The target was the chemotaxis protein CheW from Helicobacter pylori.

Target sequence: MSNQLKDLFERQKEASAGSKQEDNEEVLQFIGFIIGDEEYAIPILNILEIVKPIGYTRVPETPNYVLGVFNLRGNVFPLISLRLKFGLKAEKQNKDTRYLVVRHNDQIAGFFIDRLTEAIRIKQTDIDPVPETLSDNNNLTYGIGKQNDRLVTILRVEEILKKDF

Starting nanobody, numbered sequentially along the chain: QWQLVESGGGLVQAGGSLRLSCTASGRTGVPYVMGWYRQTAGNEREWVAYILISGSTNYADSVKGRFTISRDNAKNTVYLQMNSLKPEDTAVYYCAAATDTSSFEDPDNEGLSWGQGTPVTVSS

Modelled complex:
Amino acid sequence: MSNQLKDLFERQKEASAGSKQEDNEEVLQFIGFIIGDEEYAIPILNILEIVKPIGYTRVPETPNYVLGVFNLRGNVFPLISLRLKFGLKAEKQNKDTRYLVVRHNDQIAGFFIDRLTEAIRIKQTDIDPVPETLSDNNNLTYGIGKQNDRLVTILRVEEILKKDF
Amino acid sequence: QWQLVESGGGLVQAGGSLRLSCTASGRTGVPYVMGWYRQTAGNEREWVAYILISGSTNYADSVKGRFTISRDNAKNTVYLQMNSLKPEDTAVYYCAAATDTSSFEDPDNEGLSWGQGTPVTVSS
């Protein structure tokens, strides 16, 4: 768990060629968004694209959180409802609904989210990691970030993209 | 909305170069998408190039190979290097920022933040 956070920090530092400055505080960059009543975030390095909803086609015999597949410029990707993945009730698409097109290694999928908040920077010292011994081994969370007056749950994209289909 | 301040426009001879810059302020965090639109007299604004916070870039066909967009996330600044300028590149260039690619590509989206514009004139 904490090794995965360290790896994330190092990957972001390597990608930030123009910001090799920071002596005292390491800062990670995320895309923030809402699911239900809570704010979540994923690292910018996992984001390929953020788009308005695209029509999708249901695929039989997939888990309920897999809404189907959608076509983005000739490529077909699964669409995952994060609401359903988190055990929340489904909600209808609205004007704020977005797809986060995300990647981990060779896996690409769209995450159906309630709305974006913003791209945000969170200091490493403001992230409380989830200890491995306390996680249920299927924990979708790296940790809890604090920015200003808000708490943001930082998600493990690789765990959300794992299996079940 | 972000406050966007452009600089770098002016008069240049065909074949010349200019570099535009735009700095975002007024909010914490970093705009996910930053880029440039341009508008010629009597026409609607059209996007020219944009760059995602990850560094991924997109260009309109009319400028590919001549224009290069880049950004400095630490300074919330985007740059447009315009080379091999043609008279048809004459326009007011607007910096823009958005929270998603789809919103950036729609100039009527109320979620877009806009700069005041910087005029570029390319003389033959």
């Amino acid at each position: 768990m904490s090794n995965q956070l360290k790896d994330l920090f190092e990957r972001q530092k390597e990608a930030s060629a123009g910001s090799k400055q920071e002596d005292n505080e390491e800062v990670l960059q995320f895309i923030g968004f809402i699911i239900g009543d809570e704010e979540y975030a994923i690292p910018i390095l996992n984001i390929l694209e953020i788009v308005k909803p695209i029509g999708y086609t249901r695929v039989p015999e997939t888990p309920n959180y897999v809404l189907g597949v959608f076509n983005l410029r000739g490529n077909v990707f699964p669409l995952i409802s994060l609401r359903l993945k988190f055990g929340l009730k489904a909600e209808k698409q609205n004007k704020d609904t977005r797809y986060l097109v995300v990647r981990h290694n060779d896996q690409i999928a769209g995450f159906f989210i309630d709305r974006l908040t913003e791209a945000i920077r969170i200091k490493q010292t403001d992230i409380d990691p989830v200890p491995e011994t306390l996680s249920d081994n299927n924990n979708l969370t790296y940790g809890i970030g604090k920015q200003n007056d808000r708490l943001v749950t930082i998600l493990r994209v690789e765990e959300i993209l794992k299996k079940d289909f | 909305q972000w406050q966007l301040v452009e600089s770098g426009g002016g008069l240049v001879q065909a074949g010349g170069s200019l570099r535009l810059s735009c700095t975002a302020s007024g909010r914490t965090g970093v705009p996910y998408v930053m880029g440039w639109y341009r508008q010629t007299a009597g026409n609607e604004r059209e996007w020219v190039a944009y760059i995602l916070i990850s560094g991924s870039t997109n260009y309109a066909d009319s400028v590919k190979g001549r224009f290069t967009i880049s950004r400095d996330n630490a300074k919330n600044t985007v740059y447009l290097q315009m080379n091999s300028l043609k008279p048809e590149d004459t326009a007011v260039y607007y910096c823009a920022a958005a929270t998603d690619t789809s919103s950036f590509e729609d100039p009527d989206n109320e979620g877009l933040s806009w700069g005041q514009g910087t005029p570029v004139t390319v003389s033959s």

All the structures and changes in binding that follow came from computation, not measurement.

## Step 1: Three serines

Let's begin with three mutations in the binder: T to S at position 28, V to S at 30 and T to S at 99. Predicted binding was unchanged and poor. Neither the starting design nor this variant, with smaller side chains in CDR1 and CDR3, could be placed reliably on CheW, so the start was kept.

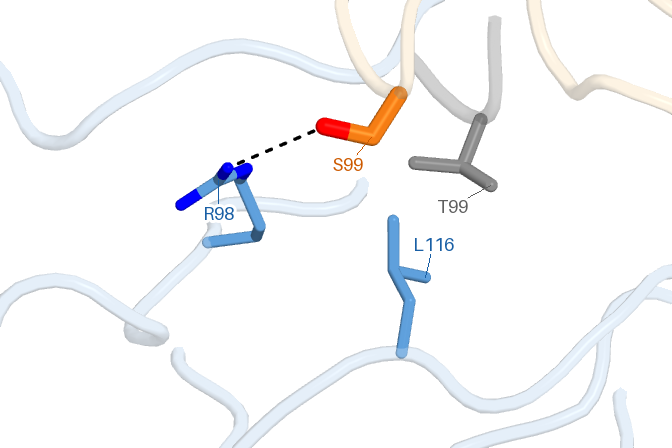
T to S at position 99 with target R98 and L116; close-ups show the old side chain in gray, the new in orange and target residues in blue. These views use one predicted model apiece and draw its polar contacts as dashes; some don't hold up in repeat predictions, and the text doesn't count them.

## Step 2: Positions 30, 103 and 109

Next came V to P at position 30 in CDR1, with S to N at 103 and N to D at 109 in CDR3. This was an equally poor predicted binder, again without a trustworthy interface, and the mutations were dropped.

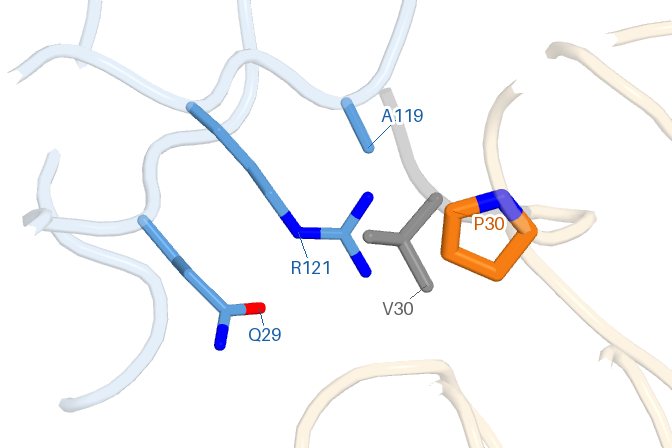
V to P at position 30, with target Q29, A119 and R121.

## Step 3: Positions 29, 30 and 102

What about aromatic side chains? G to Y at position 29, V to A at 30 and S to W at 102 left predicted binding as weak as before. Even with new rings in CDR1 and CDR3, the binder's placement remained uncertain.

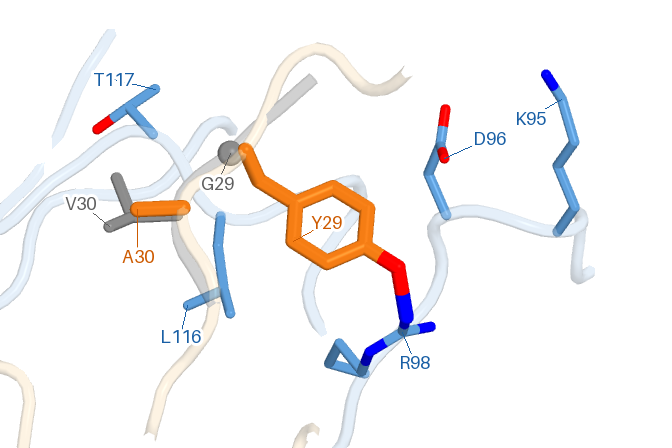
G to Y at position 29 and V to A at 30, with the old binder overlaid on the new pose and target K95, D96, R98, L116 and T117.

## Step 4: Positions 53, 100 and 101

Again from the start, I to F at position 53 in CDR2 was combined with D to W at 100 and T to V at 101 in CDR3. Predicted binding stayed just as poor. The extra hydrophobic surface yielded no dependable contacts to interpret, and the start remained the best design so far.

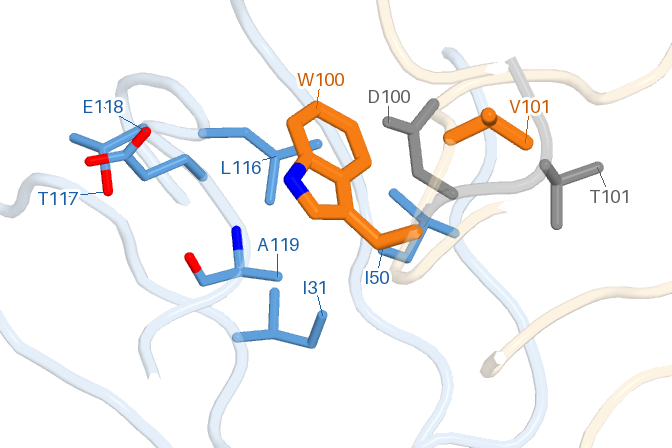
D to W at position 100 and T to V at 101, with the old binder overlaid on the new pose and target I31, I50 and L116 to A119.

## Step 5: Position 109

Now take N to D at position 109 alone. This was a better predicted binder, and it became the best design so far. The nanobody adopted a well-defined pose, with its D109 forming a salt bridge to K52 in a target loop. An amide had become a similarly sized carboxylate, so the negative charge probably helped anchor CDR3.

You saw the same mutation bring no benefit in step 2. Presumably the binder's P30, N103 or both had cancelled its effect.

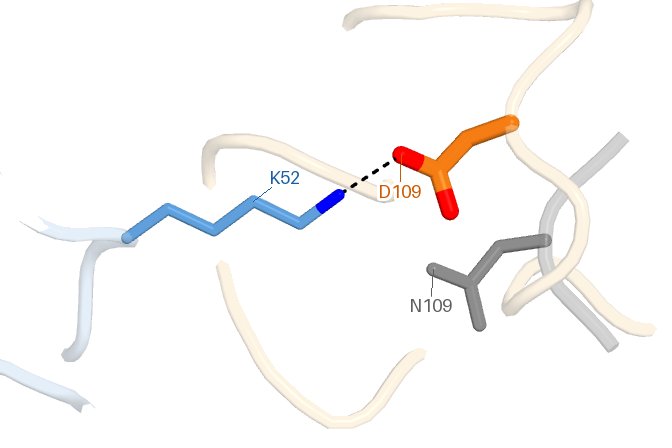
N to D at position 109, with target K52.

## Step 6: Positions 30, 32 and 53

On top of D109 came V to W at position 30, Y to W at 32 and I to M at 53. Predicted binding was greatly improved, and all three were carried forward.

In CDR1, V30 had only grazed target A119 and R121, whereas W30 lay against R121. Binder W32 kept the tyrosine's contacts with target I31 and I50 and added I44 and I47. In CDR2, I53 had touched target I31 and I44, while M53 met Q29, I44 and A119. The new side chains plausibly covered this isoleucine-rich surface better, and an indole can stack well against arginine, but no single mutation could take the credit.

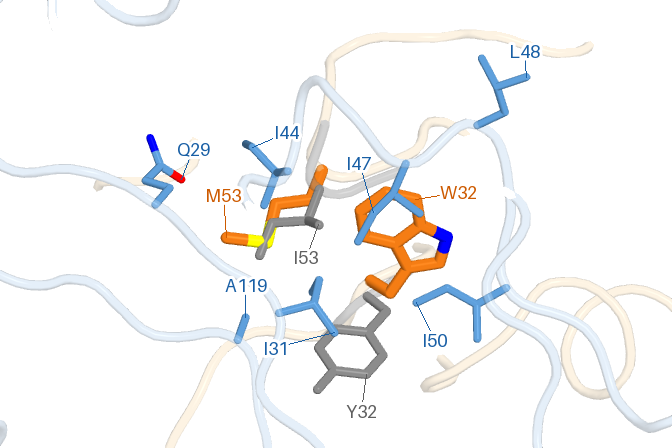
Y to W at position 32 and I to M at 53, with target Q29, I31, I44, I47, I50 and A119.

## Step 7: Position 30

With W to L at position 30, predicted binding was essentially unchanged. The tryptophan had rested on target R121, while the leucine sat against I31, E118 and A119. Elsewhere, binder W32 traded target I44 for E49, binder L52 also reached E49, and binder Y50 hydrogen-bonded to target R73. One set of contacts apparently made up for the other, so a ring was not essential here. W30 stayed.

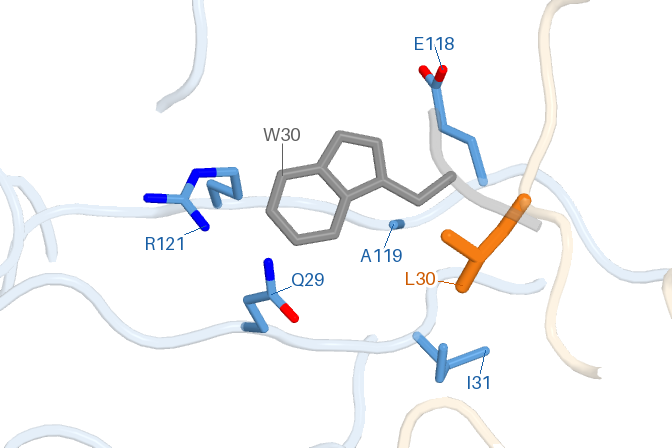
W to L at position 30, with target I31, E118, A119 and R121.

## Step 8: Position 32

W to F at position 32 gave a comparable predicted binder. The smaller ring still covered target I31, I47 and I50, exchanging I44 for E49. Binder M53 also lost target I44, but binder L52 gained target E49, and binder T101 hydrogen-bonded to the backbone of target I50. Either ring seemed adequate for this hydrophobic patch, and W32 was retained.

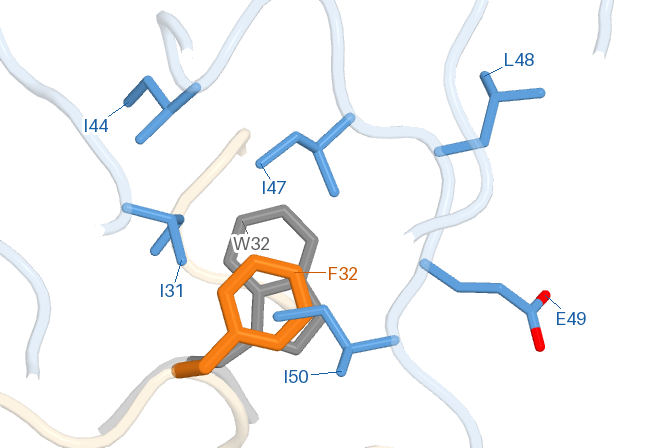
W to F at position 32, with target I31, I44, I47, E49 and I50.

## Step 9: Position 28

After T to S at position 28, predicted binding was about the same. Both side chains carry a hydroxyl, and both residues hydrogen-bonded to E118 on a target strand, suggesting that threonine's methyl mattered little. Binder D100 lost its packing against target R98 without evident cost. The mutation was not kept.

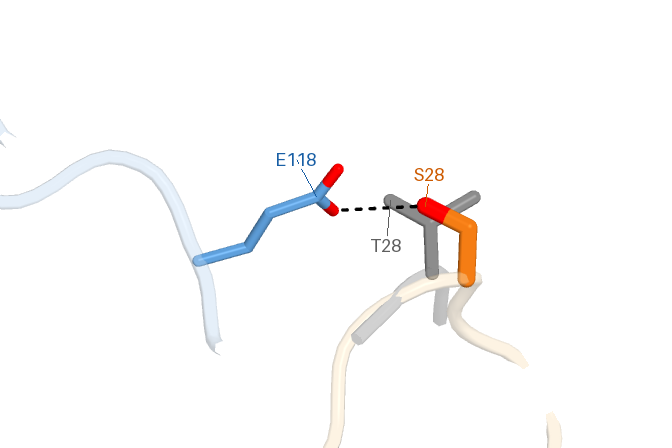
T to S at position 28, with target E118.

## Step 10: Positions 29, 32 and 99

This step combined G to F at position 29, W to Y at 32 and T to R at 99. Predicted binding was improved, making this the best design so far.

In CDR3, T99 had only brushed target I50 and L116. The longer R99 lay along target L116 and hydrogen-bonded to the backbone of T117, a natural fit for a hydrocarbon stem with a polar tip. In CDR1, G29 had skimmed target E118 and A119, and W32 had covered the isoleucine patch, yet neither F29 nor Y32 touched CheW consistently.

Notice that the pose shifted too. Binder W30, P31 and L52 gained target I44, A119 and E49, respectively, while binder M53 left target A119. Arginine was a tempting explanation, but the CDR1 mutations may have contributed through that shift.

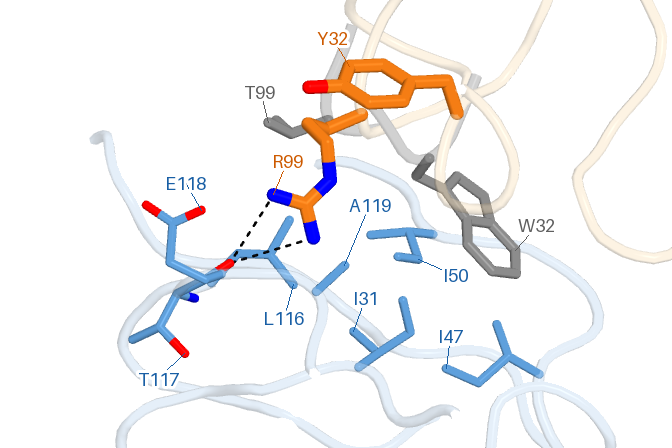
W to Y at position 32 and T to R at 99, with target I31, I47, I50, L116 and T117.

## Step 11: Positions 28, 30 and 54

Then came T to W at position 28, W to H at 30 and S to W at 54. Predicted binding hardly changed, and none was adopted.

Where T28 had made no lasting contact in the shifted pose, binder W28 took over W30's target partners, Q29, I44, A119 and R121. Binder H30 kept only I44. In CDR2, W54 replaced serine's packing and hydrogen bond at target L48 with packing against A15, I44 and L45 and hydrogen bonds to the I44 and I47 backbone. Binder P31 and A74 gained contacts too, but M53 lost target I47 and I50. The added bulk seemed to rearrange the interface without net benefit.

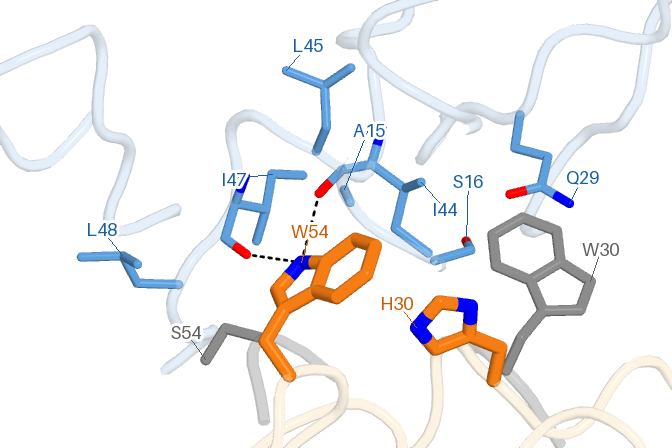
S to W at position 54 and W to H at 30, with target A15, Q29, I44, L45, I47 and L48.

## Step 12: Positions 31, 53 and 109

Consider P to M at position 31, M to I at 53 and D to Y at 109. The result was a far poorer predicted binder and was discarded.

Binder M31 touched target A119, as proline had. Binder I53, however, reached only target I44, where the longer methionine had also covered I31, I47 and I50. Binder Y109 lost the salt bridge to target K52 and found no stable partner. Binder E110 paired with that lysine instead, and T28 and W30 gained contacts, without rescuing the design. Positions 53 and 109 were the likelier culprits, though their effects were not separated.

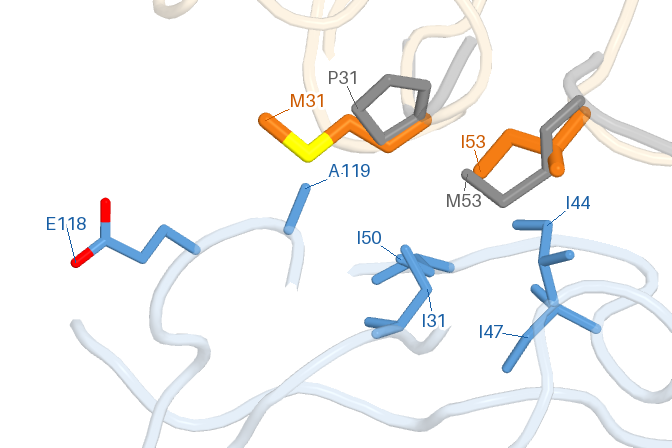
M to I at position 53 and P to M at 31, with target I31, I44, I47, I50 and A119.

## Step 13: Position 102

S to T at position 102 left predicted binding much as it was. Either residue sat against target K52 and hydrogen-bonded to its backbone, so the extra methyl appeared tolerable. Binder D72 and A74 gained a salt bridge and a backbone hydrogen bond, respectively, with target K20, while binder M53 lost target I47 and I50. These changes may have balanced out, and S102 stayed.

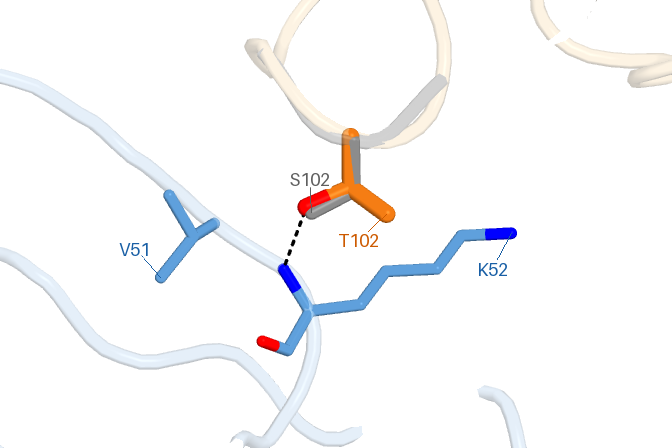
S to T at position 102, with target V51 and K52.

## Step 14: Position 100

And D to W at position 100, by itself? Predicted binding was sharply reduced. Binder D100 had nestled against target I50 and formed a salt bridge with R98, but with tryptophan the nanobody could no longer be placed with confidence. Lost charge, excess bulk or both could have been responsible, and the mutation was rejected.

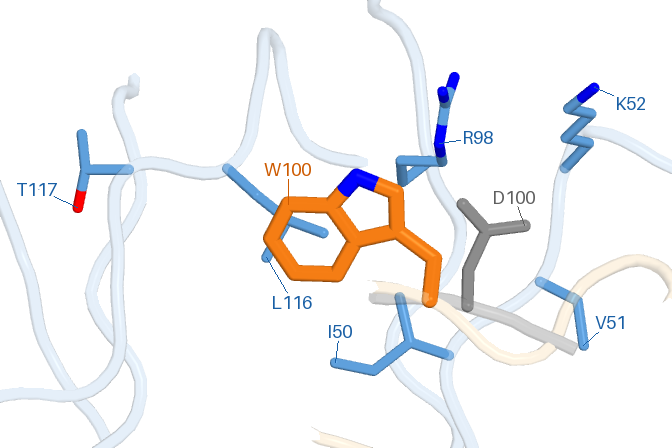
D to W at position 100, with target I50, K52, R98 and L116.

## What CheW wants from a binder

The best design overall came from step 10. It was a far better predicted binder than the start, from which it differed by F29, W30, M53, R99 and D109.

Final sequence: QWQLVESGGGLVQAGGSLRLSCTASGRTFWPYVMGWYRQTAGNEREWVAYILMSGSTNYADSVKGRFTISRDNAKNTVYLQMNSLKPEDTAVYYCAAARDTSSFEDPDDEGLSWGQGTPVTVSS

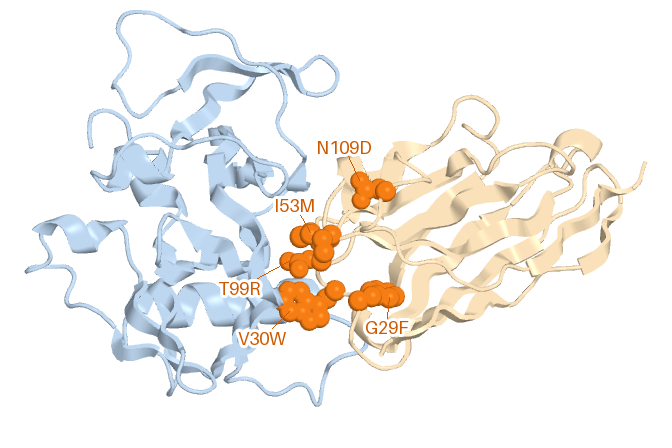
The final complex, with the target in pale blue, the binder in pale orange and side chains that differ from the start as orange spheres.

So what did the predictions favor? First, acidic side chains in CDR3, with D109 facing target K52 and D100 facing target R98. Each was supported by a single mutation. Around them, polar binder residues R99, T101 and S102 hydrogen-bonded to the target backbone at T117, I50 and K52, with either serine or threonine serving at 102.

Second, they favored hydrophobic cover: a long, flexible M53 across target I31, I44, I47 and I50, and W30 against target Q29, I44, A119 and R121, although leucine had served at 30 before the pose shifted. Binder P31, L52 and S54 completed the interface at target A119, E49 and L48.

What should you avoid? The predictions argued against replacing either aspartate with a bulky aromatic, most clearly at 100, and possibly against shortening M53. Nor did they reward the variant with tryptophans at 28 and 54, where new contacts came at the expense of existing ones.